A binder for this site on a CARD domain-containing protein from Clupeocephala faces a mixed chemical problem. The target's helices set acidic and basic side chains beside hydrophobic ones, so covering the oily surface means approaching charges that are otherwise comfortable in water.

The target sequence is: MKEKLSKVRPEFVEKVSEEILKRLLDDLLSDGVFNHSEIEGILQKNPIRADKARDTIDAVINKGQRACRLMIKRLHHRDPTLSNQLGLATN

The starting binder, a nanobody of 117 residues, is: QLQLVESGGGLVQAGGSMRLSCAASGFTGNYSVGWHRQAPGKQRELVAKILYLTTDYDDSVKGRFTISRDNTKNTVYLQMNSLKVEDTAVYYCAAYRYPGDPYYAYWGQGTQVTVSS

Predicted structure:
């Protein structure tokens, strides 16, 4: 799962909308991947959408395989078109 | 000890506005809040919910209803504009331990909203 996210990182950063990114952060908070402090750090440190996206995907990759699996699942739920374009659809 | 108290319901004419409040007490940690409604003879349905960063609305209320949160007061609001007779229902707030999961939801007692033509 980490390799899949690492491969798609540039296209994810380029294409993910700010609205989808917020929805992903809400989902990952609910999953226990991030806590509130981590989400606030991502948002406050990075005023630009692409930098938010970079910090989010890099943090997920650094948290390990479970976090990556959950992000892939949540991205497919929230933006199945982008998930398919990235080649992340699992079924 | 955990409590949700709804307020702000009542009678309003069609086209009017009303704001519901959901005051939460005894909740620790992070929770999301949804407003649900139940009309006579119908199932309870989700109207709006507020998560940490995002909100969601039922299509029937989108553009007319706004959910918001005041974290300093632990209160969630539902601003209802352009009310229709079809909005008549008992409105419940719910706090979710797991977002969107009614199994772990804590419910208020409900507040009646009646929209007259």
């Amino acid at each position: 799962m980490k390799e899949k996210l690492s491969k798609v990182r540039p296209e994810f950063v380029e294409k993910v909308s700010e609205e989808i990114l917020k929805r992903l952060l809400d989902d990952l908070l609910s999953d226990g991947v991030f806590n509130h402090s981590e989400i606030e750090g991502i948002l406050q440190k990075n005023p630009i959408r692409a930098d938010k996206a970079r910090d989010t995907i890099d943090a997920v990759i650094n948290k390990g395989q479970r976090a990556c699996r959950l992000m892939i699942k949540r991205l497919h739920h929230r933006d199945p078109t982008l998930s398919n374009q990235l080649g992340l659809a699992t079924n | 000890q955990l409590q949700l108290v709804e307020s702000g319901g009542g009678l309003v004419q069609a086209g009017g506005s009303m704001r519901l409040s959901c005051a939460a007490s005894g909740f620790t940690g992070n929770y999301s809040v949804g407003w649900h409604r139940q009309a006579p003879g119908k199932q309870r349905e989700l109207v709006a919910k507020i998560l940490y960063l995002t909100t969601d609305y039922d299509d029937s209320v989108k553009g007319r209803f706004t959910i918001s949160r005041d974290n300093t007061k632990n209160t969630v609001y539902l601003q209802m504009n352009s009310l229709k007779v079809e909005d008549t229902a008992v409105y419940y707030c719910a706090a979710y331990r797991y977002p969107g999961d009614p199994y772990y939801a804590y419910w208020g007692q409900g507040t009646q909203v009646t929209v007259s033509s």

All structures and outcomes here come from computer prediction, and none is measured. Residues are numbered sequentially along each chain, without an antibody numbering scheme. Each round mutates the working design, meaning the best binder so far, and is judged against it.

Is Leu51His with Tyr52Phe an upgrade over the starting design? Both positions lie in the binder's CDR2 loop, where Leu51 rests against target Asp26. Tyr52 contacts target Leu29, His36, Ile39 and Glu40, hydrogen bonds to Glu40, and makes a backbone hydrogen bond to Asp26.

Yes, it is a predicted upgrade, and both mutations enter the working design. His51 still touches Asp26, Phe52 keeps everything except the hydrogen bond to Glu40, and binder Tyr98 gains contact with target Ser30. The tyrosine hydroxyl seems dispensable, though neither mutation can be credited alone.

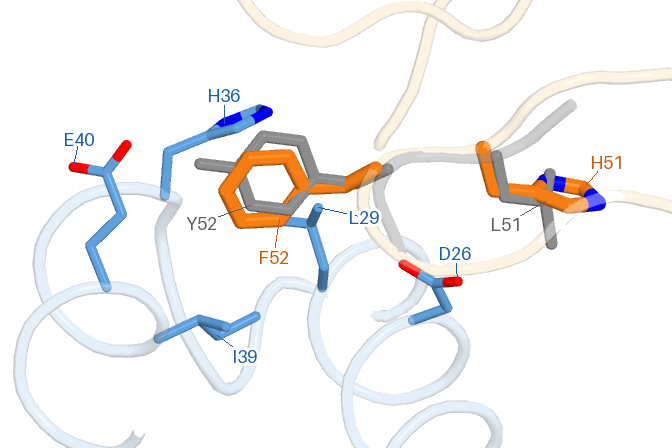
Leu51His and Tyr52Phe are shown with target Asp26, Leu29, His36, Ile39 and Glu40, with old side chains gray, new ones orange and target residues blue. The close-ups each come from a single predicted structure, whose polar contacts are dashed; the description keeps to bonds found in a majority of the models.

Is the Phe52Trp variant a stronger binder? The phenyl ring it replaces lies against target Leu29, His36, Ile39 and Glu40.

No, it is predicted to be weaker, so Phe52 stays. Tryptophan keeps the backbone bond to Asp26 and touches Leu29 and His36, but loses Ile39 and Glu40. The larger ring probably cannot settle across the whole patch.

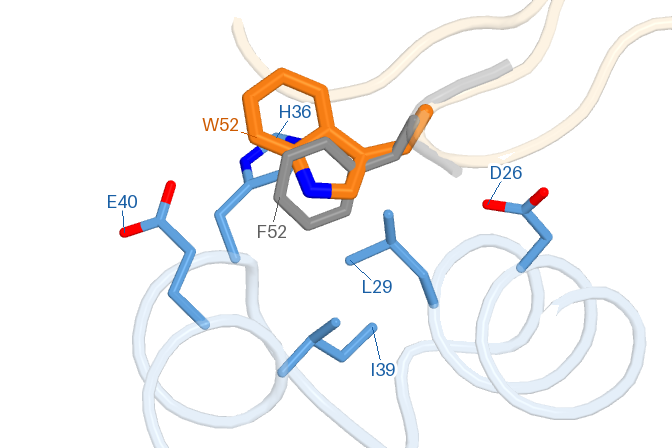
Phe52Trp is shown beside target Asp26, Leu29, His36, Ile39 and Glu40.

Does Asp56Tyr weaken or strengthen the binder's grip? Asp56, in CDR2, forms a salt bridge with target Arg23.

It greatly weakens the predicted grip, and Asp56 is kept. The variant has no reliable placement on the target, so its contacts are unknown. A likely cause is the loss of the negative charge that pairs with the arginine, although tyrosine's bulk may also matter.

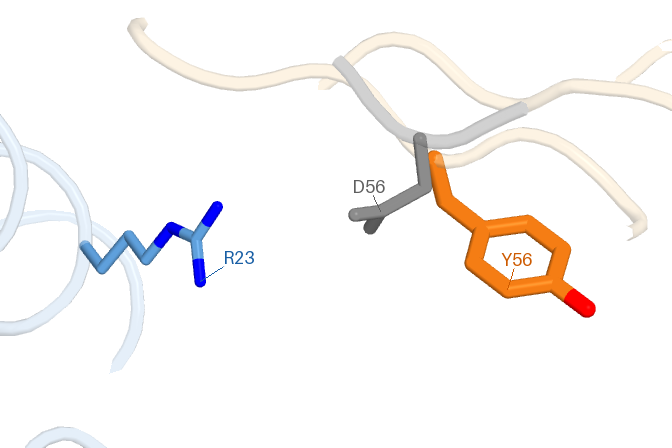
Asp56Tyr is shown beside target Arg23.

Is binding up, down or flat after Leu53Gln? This CDR2 leucine sits among target Lys22, Leu25, Asp26, Ile39 and Leu43, and its backbone hydrogen bonds to Asp26.

Predicted binding is sharply down, and leucine stays. No dependable complex emerges. Glutamine is roughly similar in size, which suggests that the trouble is its polar amide, placed among largely hydrophobic contacts.

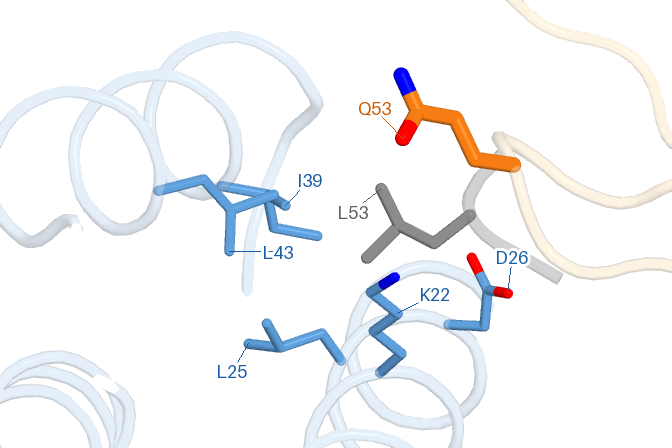
Leu53Gln is overlaid on the earlier pose with target Lys22, Leu25, Asp26, Ile39 and Leu43.

Should Phe52Tyr with Pro99Glu be considered a downgrade? Phe52 covers the patch around target Leu29 and Ile39, while Pro99, in the binder's CDR3, touches target Gly32.

Yes, it is a computed downgrade, and neither mutation is kept. Tyr52 regains the hydrogen bond to target Glu40. Glu99 forms a salt bridge with target Arg78 but also approaches the negative charge of target Asp27. Binder Asn30 stops packing against target His36 and bonds to the backbone of Leu29. Repulsion or the cost of shedding water may outweigh the new bonds, but this round cannot divide the blame.

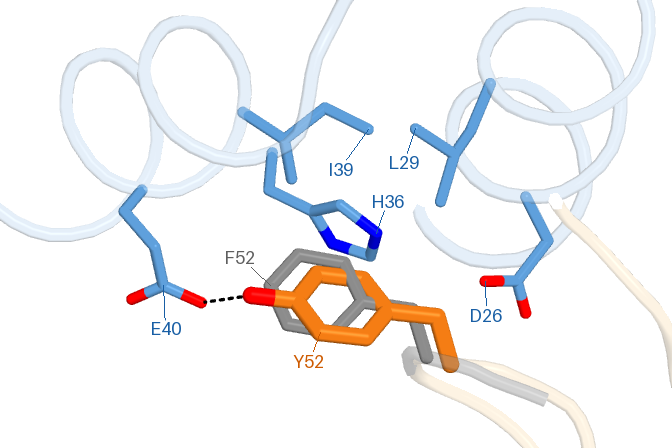
Phe52Tyr is shown beside target Asp26, Leu29, His36, Ile39 and Glu40.

Is Phe52Val an upgrade over the working design? It puts a small branched side chain in place of the ring that spans target Leu29, His36, Ile39 and Glu40.

No, it is a large predicted downgrade, and Phe52 remains. The binder cannot be positioned with confidence. Valine is hydrophobic, but it is probably too short to reach across this patch.

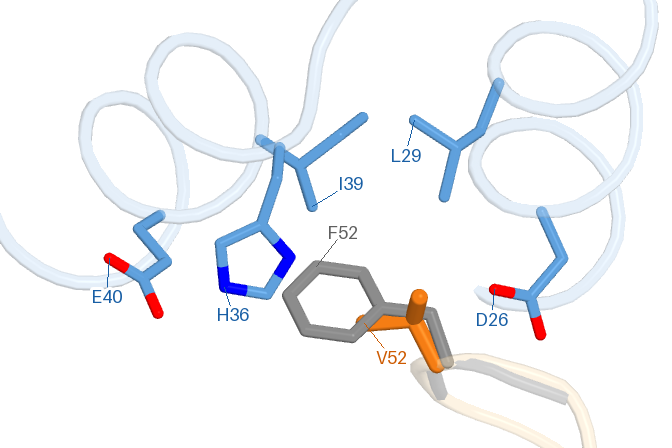
Phe52Val is shown with target Asp26, Leu29, His36, Ile39 and Glu40.

Does Leu53Phe with Tyr98Val make a stronger binder? Leu53 nestles against target residues including Leu25, Ile39 and Leu43, and Tyr98, in CDR3, leans on target Leu29 and Ser30.

No, the modelled binder is far weaker, and both mutations are dropped. There is no trustworthy structure to inspect. Crowding at binder position 53, lost contact at 98, or both could be responsible.

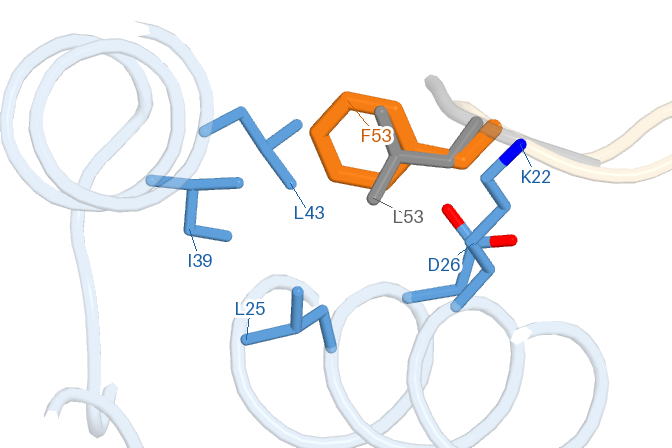
Leu53Phe is shown among target Lys22, Leu25, Asp26, Ile39 and Leu43.

Does Leu53Trp, on its own, loosen or tighten the grip? The leucine occupies the space lined by target Lys22, Leu25, Asp26, Ile39 and Leu43.

It loosens the expected grip severely, so the working design is unchanged. The variant's placement is uncertain. Tryptophan offers plenty of hydrophobic surface, so its size and rigid shape are the likelier problem.

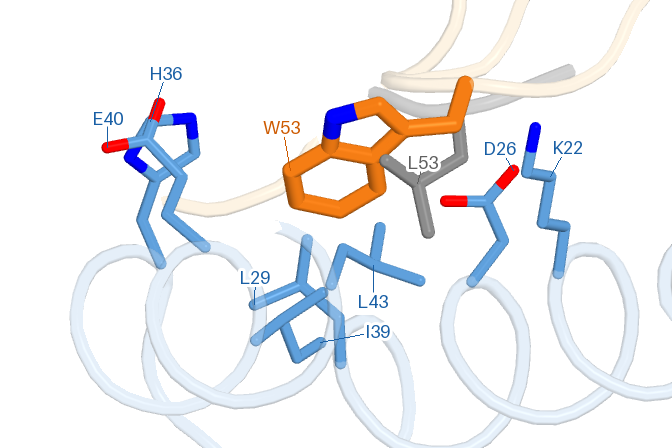
Leu53Trp is shown with target Lys22, Asp26, Leu29, His36, Ile39, Glu40 and Leu43.

Up, down or flat: where does binding go after Leu53Gln with Pro99Leu? Leu53 contacts the pocket around target Leu25 and Leu43, and Pro99 meets target Gly32.

It goes far down in the prediction, and neither mutation is carried forward. No convincing binding arrangement appears. Leu53Gln alone already causes a large loss, so it could account for this one, and Pro99Leu does not rescue it.

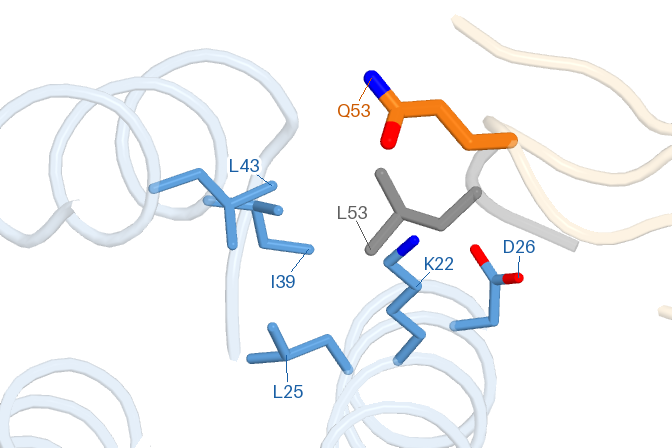
Leu53Gln is laid onto the earlier pose beside target Lys22, Leu25, Asp26, Ile39 and Leu43.

Should Thr28Ile count as a downgrade? Thr28 lies in the binder's CDR1 and has no consistent contact with the target.

No, it is a predicted upgrade, and Ile28 joins the working design. Isoleucine makes no consistent contact either, and binder Asn30 loses its hydrogen bond and packing with target His36. The contacts do not explain the gain.

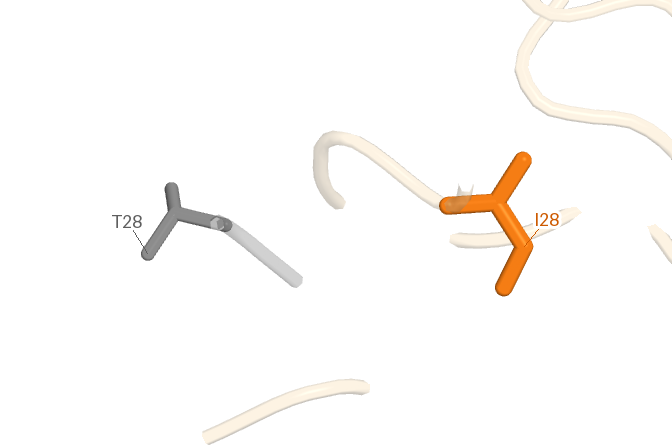
Thr28Ile is shown with the old binder laid onto the new pose and no target residue near enough to draw.

Is His51Arg with Tyr98Trp an upgrade for binding? His51 touches only target Asp26, while Tyr98 now lies against target Leu29, Ser30 and His36.

Yes, it is a computed upgrade, and both are kept. Arg51 still touches Asp26, and adds hydrogen bonds to that residue's backbone and to Ser30, plus a salt bridge with target Asp27. It also comes near the positive charge of target Arg78. Trp98 keeps the tyrosine's partners. Arginine's reach and charge plausibly suit this acidic stretch, though the tryptophan may contribute too.

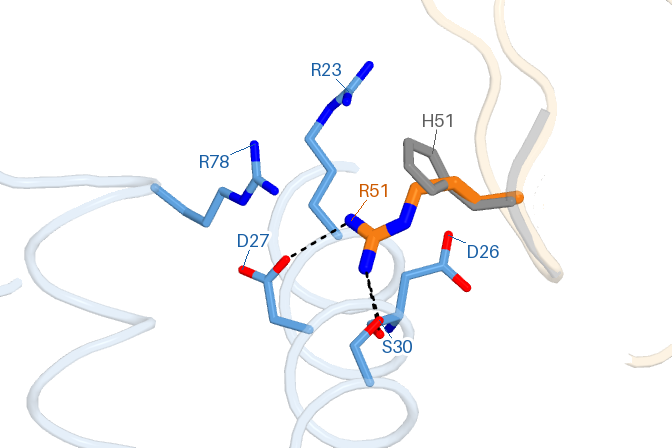
His51Arg is shown with target Arg23, Asp26, Asp27, Ser30 and Arg78.

Is the variant with Arg51His and Pro99Leu a stronger binder? Arg51 bonds to target Asp26, Asp27 and Ser30, whereas Pro99 only grazes target Leu29, Ser30 and Gly32.

No, it is expected to be weaker and is set aside. His51 merely rests on Asp26, while Leu99 touches Ser30 and makes a backbone hydrogen bond to it. These additions apparently fail to make up for arginine's lost bonds, although the leucine could carry its own cost.

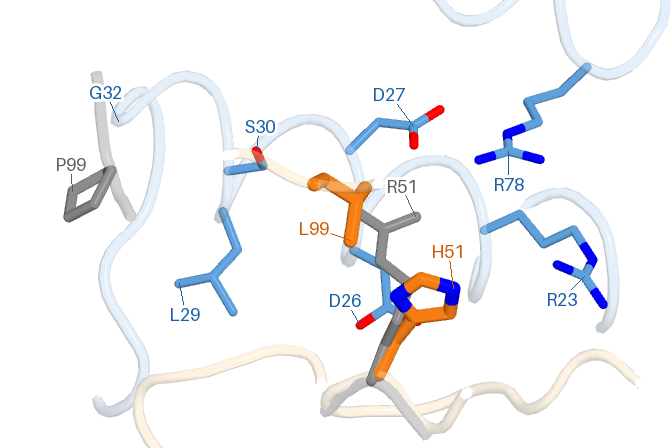
Arg51His and Pro99Leu are shown with target Arg23, Asp26, Asp27, Leu29, Ser30, Gly32 and Arg78.

Does Thr54Lys weaken or strengthen the hold on the target? Thr54, in CDR2, contacts target Lys22 and Arg23 and hydrogen bonds to Asp26 through both backbone and side chain.

It weakens the predicted hold greatly, and threonine stays. The resulting complex is too uncertain to read. Lysine removes the hydroxyl that bonds to Asp26 and probably brings a positive charge close to two basic residues.

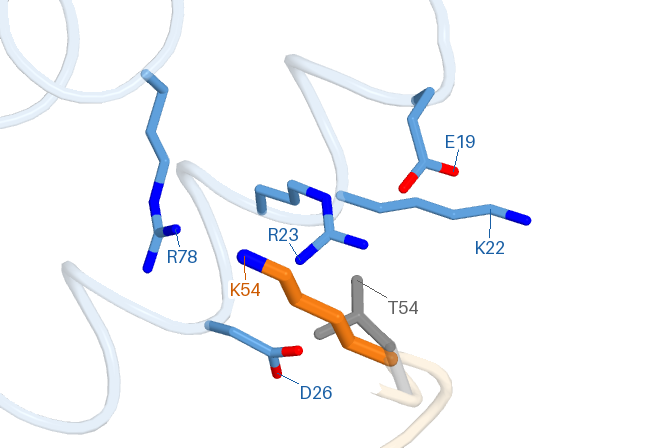
Thr54Lys is overlaid on the earlier pose with target Glu19, Lys22, Arg23, Asp26 and Arg78.

Does binding go up, go down or stay flat after Leu53Asp? In the working design, Leu53 touches target Lys22, Leu25, Asp26 and Leu43.

Computed binding goes steeply down, and the mutation is discarded. No reliable pose is found. Aspartate would put a charge against hydrophobic side chains and beside the negative Asp26, and both are likely to be costly.

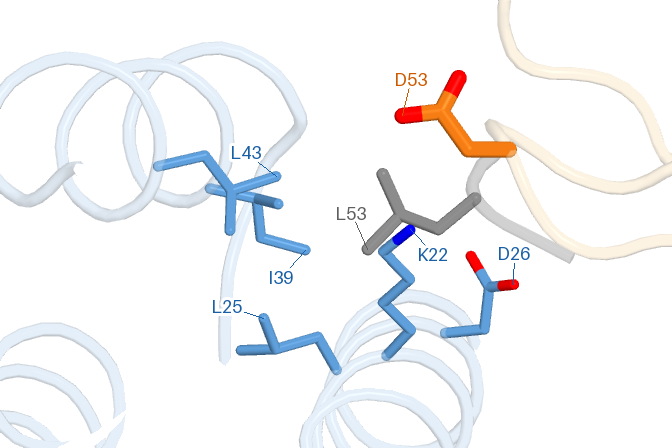
Leu53Asp is overlaid on the earlier pose with target Lys22, Leu25, Asp26, Ile39 and Leu43.

Should Arg51His with Tyr96Phe be regarded as a downgrade? Arg51 engages target Asp26, Asp27 and Ser30, while Tyr96, in CDR3, makes no lasting target contact.

Yes, it is a predicted downgrade, and neither is adopted. His51 keeps the hydrogen bonds to Ser30 and the Asp26 backbone but lacks the salt bridge, and Phe96 gains no lasting contact. Binder Phe52 loses its backbone bond to Asp26, and binder Trp98 loses contact with Ser30. Both rounds that remove Arg51 fare worse, which suggests that it matters, though neither isolates it.

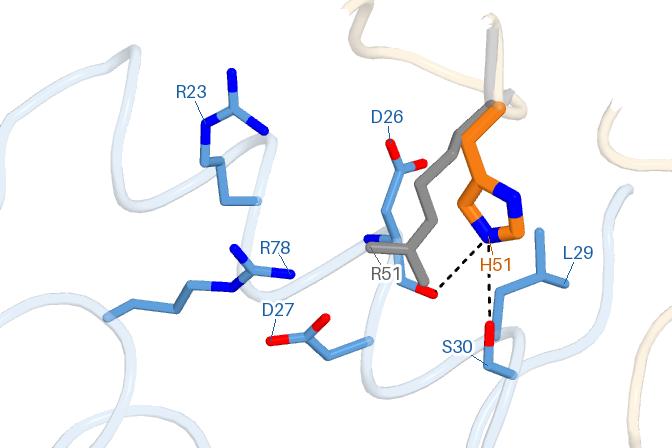
Arg51His is shown with target Arg23, Asp26, Asp27, Leu29, Ser30 and Arg78.

Is Asn30Gln an upgrade? In the working design, this CDR1 asparagine again rests against target His36.

No, the prediction is a sideways move, and Asn30 stays. The longer glutamine only brushes His36, which suggests that this contact contributes little.

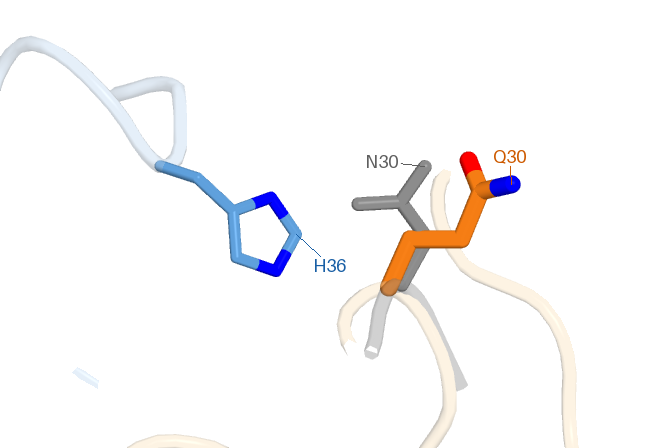
Asn30Gln is shown beside target His36.

Does Phe52Leu give a stronger binder? Phe52 contacts target Leu29, His36, Ile39 and Glu40, with its backbone bonded to Asp26.

No, it is predicted to bind about as well, and Phe52 is retained. Leucine keeps the backbone bond and all those partners except Glu40, while binder Trp98 loses contact with target Ser30. An aromatic ring seems unnecessary if a hydrophobic side chain reaches far enough without excess bulk.

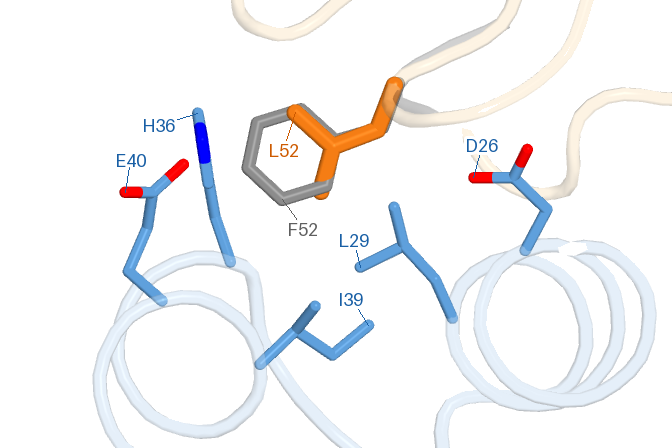
Phe52Leu is shown with target Asp26, Leu29, His36, Ile39 and Glu40.

The best design overall carries Thr28Ile, Leu51Arg, Tyr52Phe and Tyr98Trp. Its predicted binding is far better than that of the starting design, and its modelled interface is moderately confident.

Its sequence is: QLQLVESGGGLVQAGGSMRLSCAASGFIGNYSVGWHRQAPGKQRELVAKIRFLTTDYDDSVKGRFTISRDNTKNTVYLQMNSLKVEDTAVYYCAAYRWPGDPYYAYWGQGTQVTVSS

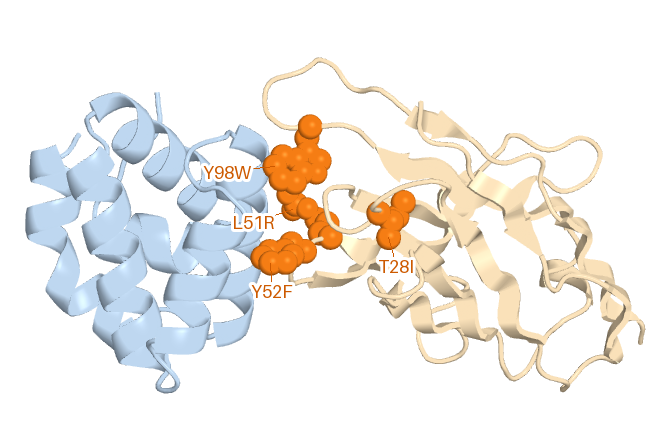
The final complex has the target in pale blue and the binder in pale orange, with side chains that differ from the start as orange spheres.

For this target, the predictions favor an interface carried by CDR2, with the backbone of binder positions 52 to 54 hydrogen bonded to target Asp26. Position 52 does best with phenylalanine or leucine against target Leu29, His36 and Ile39, and position 53 with leucine against target Leu25 and Leu43. Around this hydrophobic core, they favor matched polar partners: binder Thr54 for target Asp26, binder Asp56 for target Arg23, and probably binder Arg51 for target Asp27 and Ser30. Outside CDR2, the binder's Ile28 helps for reasons the contacts do not reveal, and its Trp98 covers target Leu29, Ser30 and His36, though its separate benefit is untested.

The predictions argue against valine or tryptophan at binder position 52, against polar, charged or bulky aromatic side chains at 53, against lysine at 54, and against trading the acid at 56 for tyrosine.